# Side-chain replacements in a minibinder against a RidA family protein

The target was a RidA family protein from Aliidongia dinghuensis.

Target sequence: MTLDPALAVGGDPGHMSSRTFHARGIGRIILPHQSGELEMAKLTRIGVGPRLCEAVIHGDIIYLSGQVADKAAGQSVAAQTTDILGQIDRILADAGTDKTKIIEATIWLADISTFAEMNSVWDKWVPQGNTPSRACVEAKLARPDLTVEIRVNAAL

Starting minibinder: DQEVLEEALPYMSPEEKEAQAEYNRAYREYMQALNSGASDEVYGRRAAERIAAHKRLYHLMKARVPQSPEGLEILRRQFRVLLQ

In silico complex, binder last:
Amino acid sequence: MTLDPALAVGGDPGHMSSRTFHARGIGRIILPHQSGELEMAKLTRIGVGPRLCEAVIHGDIIYLSGQVADKAAGQSVAAQTTDILGQIDRILADAGTDKTKIIEATIWLADISTFAEMNSVWDKWVPQGNTPSRACVEAKLARPDLTVEIRVNAAL
Amino acid sequence: DQEVLEEALPYMSPEEKEAQAEYNRAYREYMQALNSGASDEVYGRRAAERIAAHKRLYHLMKARVPQSPEGLEILRRQFRVLLQ
Repeated sequence: MTLDPALAVGGDPGHMSSRTFHARGIGRIILPHQSGELEMAKLTRIGVGPRLCEAVIHGDIIYLSGQVADKAAGQSVAAQTTDILGQIDRILADAGTDKTKIIEATIWLADISTFAEMNSVWDKWVPQGNTPSRACVEAKLARPDLTVEIRVNAAL
Repeated sequence: DQEVLEEALPYMSPEEKEAQAEYNRAYREYMQALNSGASDEVYGRRAAERIAAHKRLYHLMKARVPQSPEGLEILRRQFRVLLQ
């Protein structure tokens, strides 16, 4: 079993290979691993629902679903951004990583003229020296009370 | 991008020039508060001023109708600067 990403070869799933997440985020995800086997790309799914997951891990990267406000739905862009970034922090921490490892962030705003308001929260949150690649665009979101959506992926 | 703003001057109305100058000032003060770790009250005030200045400038730029391909390209570059 074994997973050396450079050696995508069989061996050993039946064999005690696992990735383990803890609800409390105990640390990094550990890939156990193996031999002359082929390695199907292993996916670890977090928060599985009937239509989507909260996140999926493939290799050394975690891909989050887009986050929208929960408690702050219907509130200001700043309040919704704060709520969303807190959700992202929680999900990353549970996976054993953090915002310094974010590779890419996509931000959708219902109204692009709120760009500076969103950034007033983002700029205080984003880690100096470890800012992600970022796109920010305008899009109509799934409900009229949602004005910000943010999706990230991150290294583990 | 000072160079982009200087190239844009011939295309800007007096009102847009005034909004640009106010935005530049508000942005500098906002960045100073952010980078110095200012109190939440000071940061919030500078952020609010930047937010208002950004919205005003955005809407004035959005309303401008370029009269030439050169003017259109300069407007596109101005928006790129505004949204960085």

All structures and binding changes described here were computational predictions, and none was checked by experiment.

## Step 1: Y30W

Y30W, in binder helix 2, made the modelled interaction much weaker. Tyr30 had hydrogen-bonded to the target's Asp123 and Asn119 backbone while resting against Ser120 and Asp123. With tryptophan, no reliable binding pose emerged. The larger indole lacks tyrosine's hydroxyl and probably could not reproduce that arrangement.

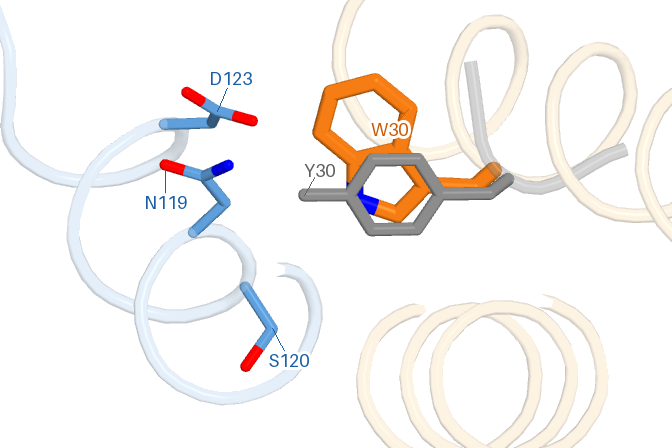
Y30W beside target Asn119, Ser120 and Asp123, with the old side chain gray, the new one orange and target residues blue. In every panel, a dashed line is a polar contact in that particular model; some don't hold up in repeat predictions, and the text doesn't count them.

## Step 2: I51L

In binder helix 3, I51L was predicted to be strongly deleterious. Ile51 had lain against the target's Ala116 and Glu117, whereas the leucine variant could not be placed with confidence. The two side chains are equally large but branch at different carbons, suggesting that shape mattered here.

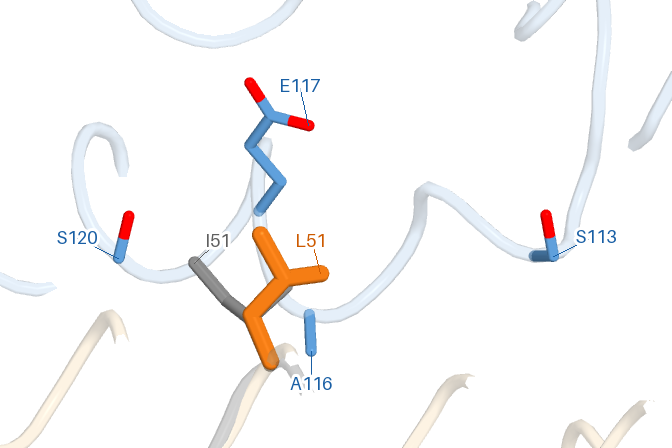
I51L with target Ser113, Ala116, Glu117 and Ser120.

## Step 3: Y30N

Y30N was computed to be highly unfavorable. Asn30 kept none of tyrosine's hydrogen bonds or packing. Elsewhere, binder Met31 met the target's Asp123, and binder Lys55 left the target's Ser113. Asparagine can form hydrogen bonds, but was probably too short to reach tyrosine's partners.

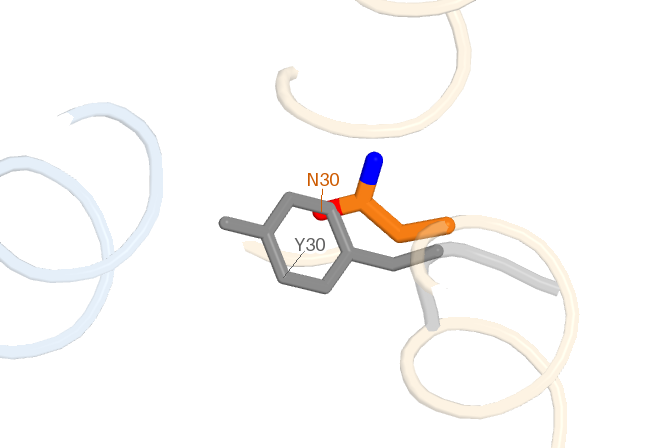
Y30N, with the old binder superimposed on the new pose and no target residue near enough to draw.

## Step 4: Y30R

The modelled interaction also became far weaker with Y30R, which gave no trustworthy pose. Arginine offered length and a charge that might have complemented the target's Asp123. Taken together, the three replacements suggested that the site needed tyrosine's particular pairing of a rigid ring and a terminal hydroxyl.

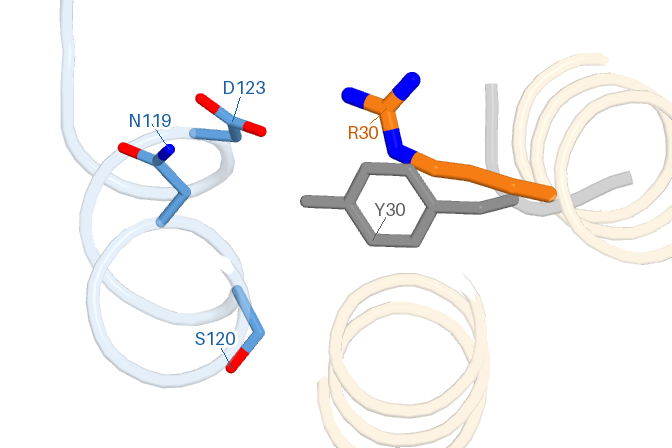
Y30R overlaid on the earlier pose, near target Asn119, Ser120 and Asp123.

## Step 5: L34Q

L34Q, one turn further along binder helix 2, was predicted to be very deleterious. Leu34 had nestled against the target's Asp123 and Lys124, and the glutamine variant had no dependable pose. Even charged residues have nonpolar carbons, which leucine may have covered better than a polar amide could.

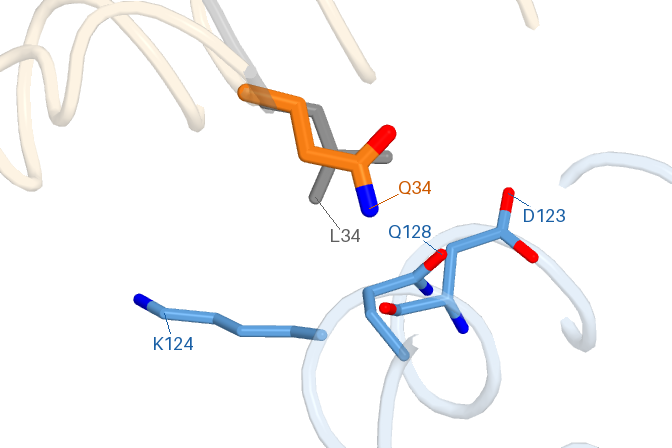
L34Q with target Asp123, Lys124 and Gln128.

## Step 6: L34Y

Introducing L34Y was computed to be sharply unfavorable. Leucine's contacts with the target's Asp123 and Lys124 gave way to an uncertain placement of the binder. A long, flat ring was apparently a poor substitute for a compact aliphatic group.

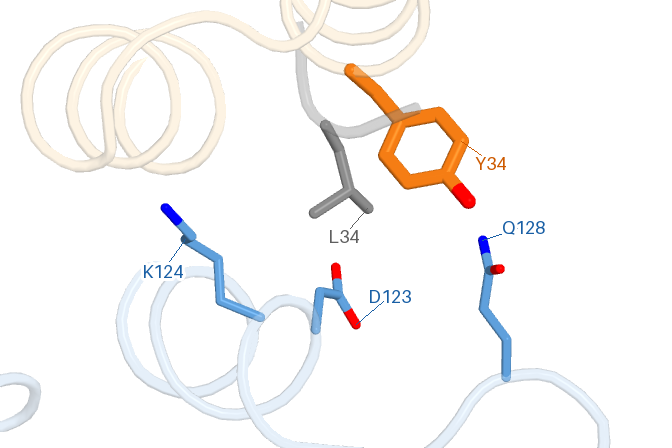
L34Y superimposed on the earlier pose, beside target Asp123, Lys124 and Gln128.

## Step 7: H54N

With H54N, in binder helix 3, the modelled interaction got weaker. His54 had touched the target's Phe115 and Ala116, but Asn54 reached only Ala116. Binder Tyr43 and Lys55 also lost their packing against target Ser120 and Ser113, respectively. The smaller amide probably covered too little of this nonpolar patch.

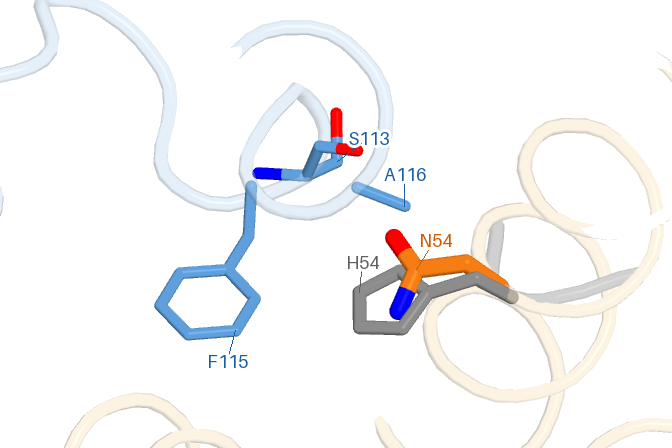
H54N with target Ser113, Phe115 and Ala116.

## Step 8: L5Y

L5Y, in binder helix 1, was predicted to be beneficial, and the variant became the parent sequence. Neither leucine nor tyrosine made lasting contact with the target here. Binder Tyr43 and Lys55 actually stopped packing against target Ser120 and Ser113, so the contacts did not explain the gain.

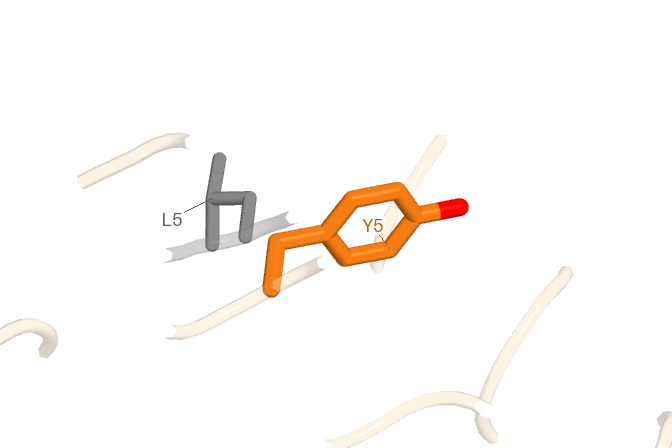
L5Y, with no target residue close enough to show.

## Step 9: L34W

Added to the parent sequence carrying Tyr5, L34W made the modelled interaction much weaker. Leu34 had been touching the target's Asp123, while tryptophan yielded no convincing pose. As with tyrosine, a bulky ring seemed ill suited to leucine's place.

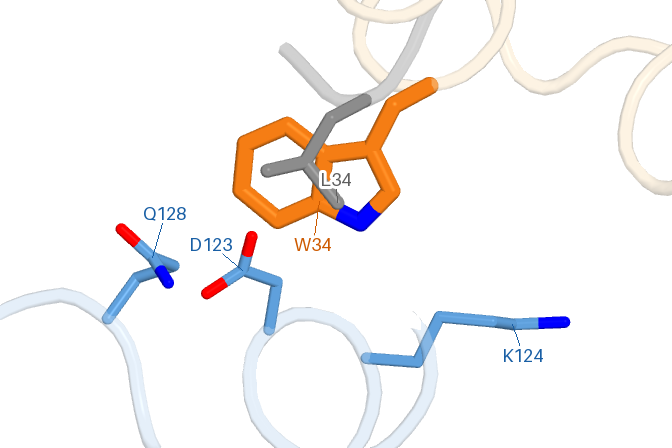
L34W with target Asp123, Lys124 and Gln128.

## Step 10: H54F

H54F was computed to be favorable and joined L5Y in the parent sequence. Phe54 kept histidine's contacts with the target's Phe115 and Ala116 and added Ser113. Binder Lys55 regained target Ser113, although binder Leu83 lost a contact with target Ile112. Read alongside the asparagine result, this suggested that the patch preferred a broad, nonpolar ring.

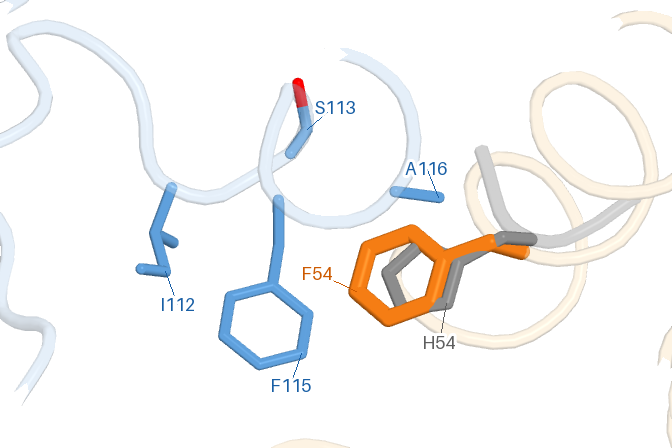
H54F with target Ile112, Ser113, Phe115 and Ala116.

## Step 11: L34K

The replacement L34K was predicted to be strongly deleterious. In the parent sequence, Leu34 touched both Asp123 and Lys124 of the target. Lys34 kept only Asp123 and formed no salt bridge with it. Lost packing was a plausible cause, perhaps compounded by a positive charge near the target's Lys124.

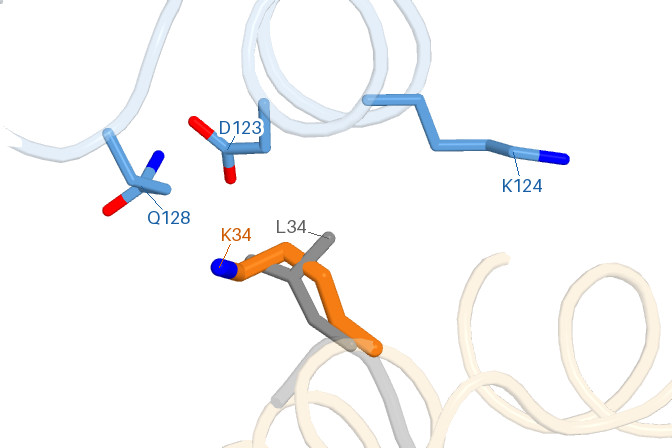
L34K with target Asp123, Lys124 and Gln128.

## Step 12: Q67K

Q67K, in a binder loop, was predicted to be neutral and was not kept. Neither side chain engaged the target consistently, so the added charge had no evident partner there.

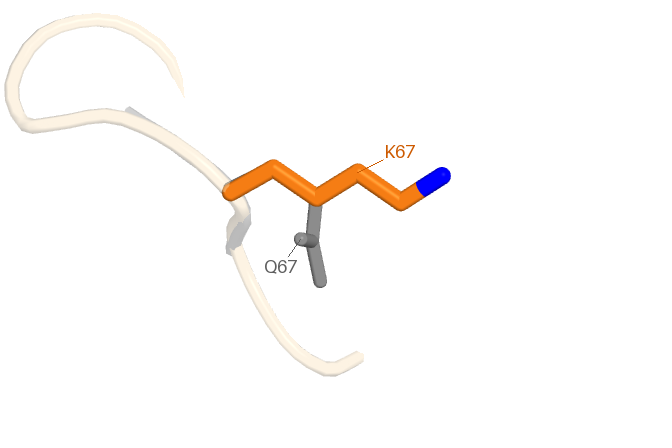
Q67K, with the old binder overlaid on the new pose and no target residue within drawing range.

## Step 13: L34H

L34H left the modelled interaction weaker than that of the parent sequence. His34 still touched the target's Asp123 and added a hydrogen bond to its backbone, while binder Arg50 gained a salt bridge to the same residue. However, leucine's contact with target Lys124 disappeared. The polar gains may have softened the loss, but apparently could not make up for leucine's fit.

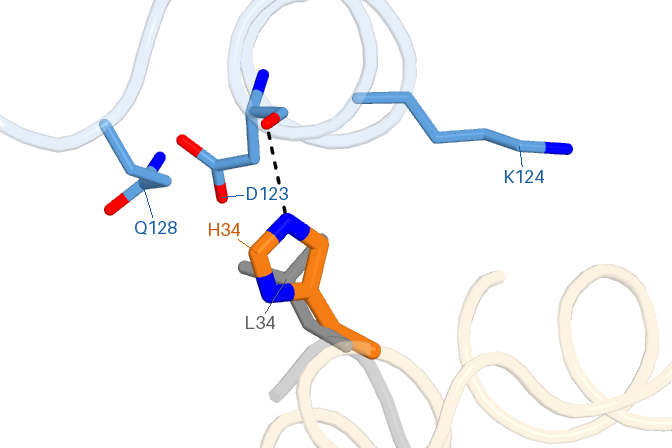
L34H with target Asp123, Lys124 and Gln128.

## Step 14: K55E

The charge reversal K55E, in binder helix 3, left the modelled interaction essentially unchanged and was not carried forward. Lys55 had rested on the target's Ser113, whereas Glu55 sat near the like-charged target Glu117. Binder Arg50 meanwhile gained a salt bridge to target Asp123, which may have offset any repulsion.

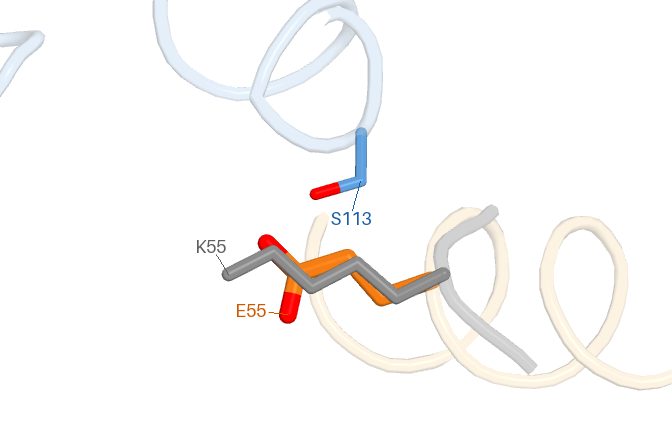
K55E beside target Ser113.

## Step 15: R50Q

R50Q, also in binder helix 3, made the modelled interaction stronger and entered the parent sequence. Arg50 had formed a salt bridge with the target's Asp123 in the starting design, but in the parent sequence it only grazed target Ala116 and Asn119. Gln50 merely brushed Ala116, while binder Tyr43 recovered its packing against target Ser120. Removing a long, underused charged side chain may have let the helix settle, though the contacts offered limited evidence.

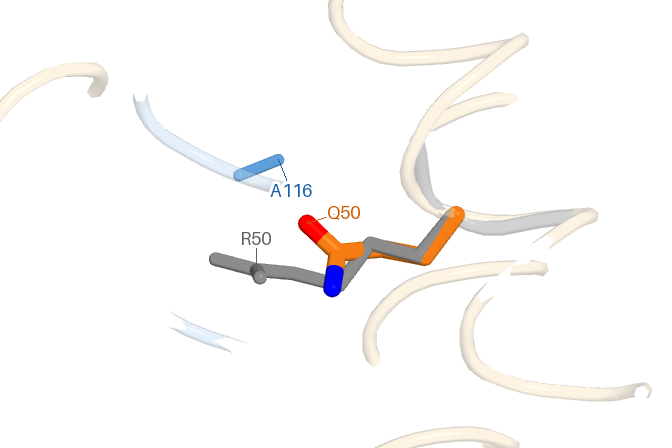
R50Q near target Ala116, with the old binder superimposed on the new pose.

## Step 16: I51R

I51R was computed to be highly unfavorable. Arg51 kept isoleucine's contact with the target's Glu117 and added a salt bridge to it, but lost target Ala116. Binder Tyr43 also ceased packing against target Ser120. As with leucine, the likely problem was the loss of isoleucine's close fit, which an ion pair did not repay.

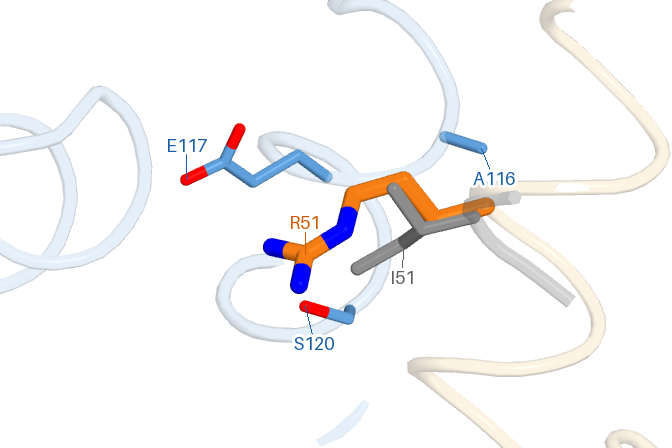
I51R with target Ala116, Glu117 and Ser120.

## The resulting design

The best design carried L5Y, H54F and R50Q. Its modelled interaction was much stronger than that of the starting design, and its interface was predicted with confidence.

Final sequence: DQEVYEEALPYMSPEEKEAQAEYNRAYREYMQALNSGASDEVYGRRAAEQIAAFKRLYHLMKARVPQSPEGLEILRRQFRVLLQ

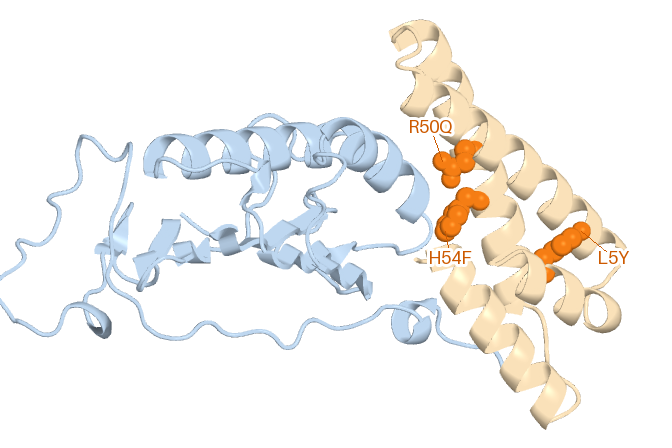
The final complex, with the target pale blue, the binder pale orange and side chains that differ from the start as orange spheres.

## What the predictions favored for this target

The modelled binder covered the target's helical stretch from Phe115 to Lys124 and the adjoining loop residues Ile112 and Ser113. The predictions favored three original binder residues over every alternative tried. Tyr30 supplied a ring and hydrogen bonds at target Asn119, Ser120 and Asp123. Leu34 provided compact aliphatic packing on target Asp123 and Lys124, and Ile51 set a beta-branched side chain against target Ala116 and Glu117.

At binder position 54, the predictions preferred a nonpolar aromatic ring over target Ser113, Phe115 and Ala116. They also preferred neutral glutamine to arginine at position 50 and, for unclear reasons, tyrosine at position 5. Positions 55 and 67 each tolerated a change in charge.

Four further binder residues contributed but were never varied. Asp40 paired with target Lys124, and Tyr43 hydrogen-bonded to the target's Ser120 backbone while packing on Ser120 and Lys124. Tyr58 lay against target Ile112 and Ser113, and Leu83 against target Phe115.

The predictions argued against shrinking position 54, altering the side-chain shape at 30 or 51, and placing aromatic, polar or charged groups at 34. Although this target surface carried several charges, giving up close packing for a new salt bridge or hydrogen bond was computed to be unfavorable.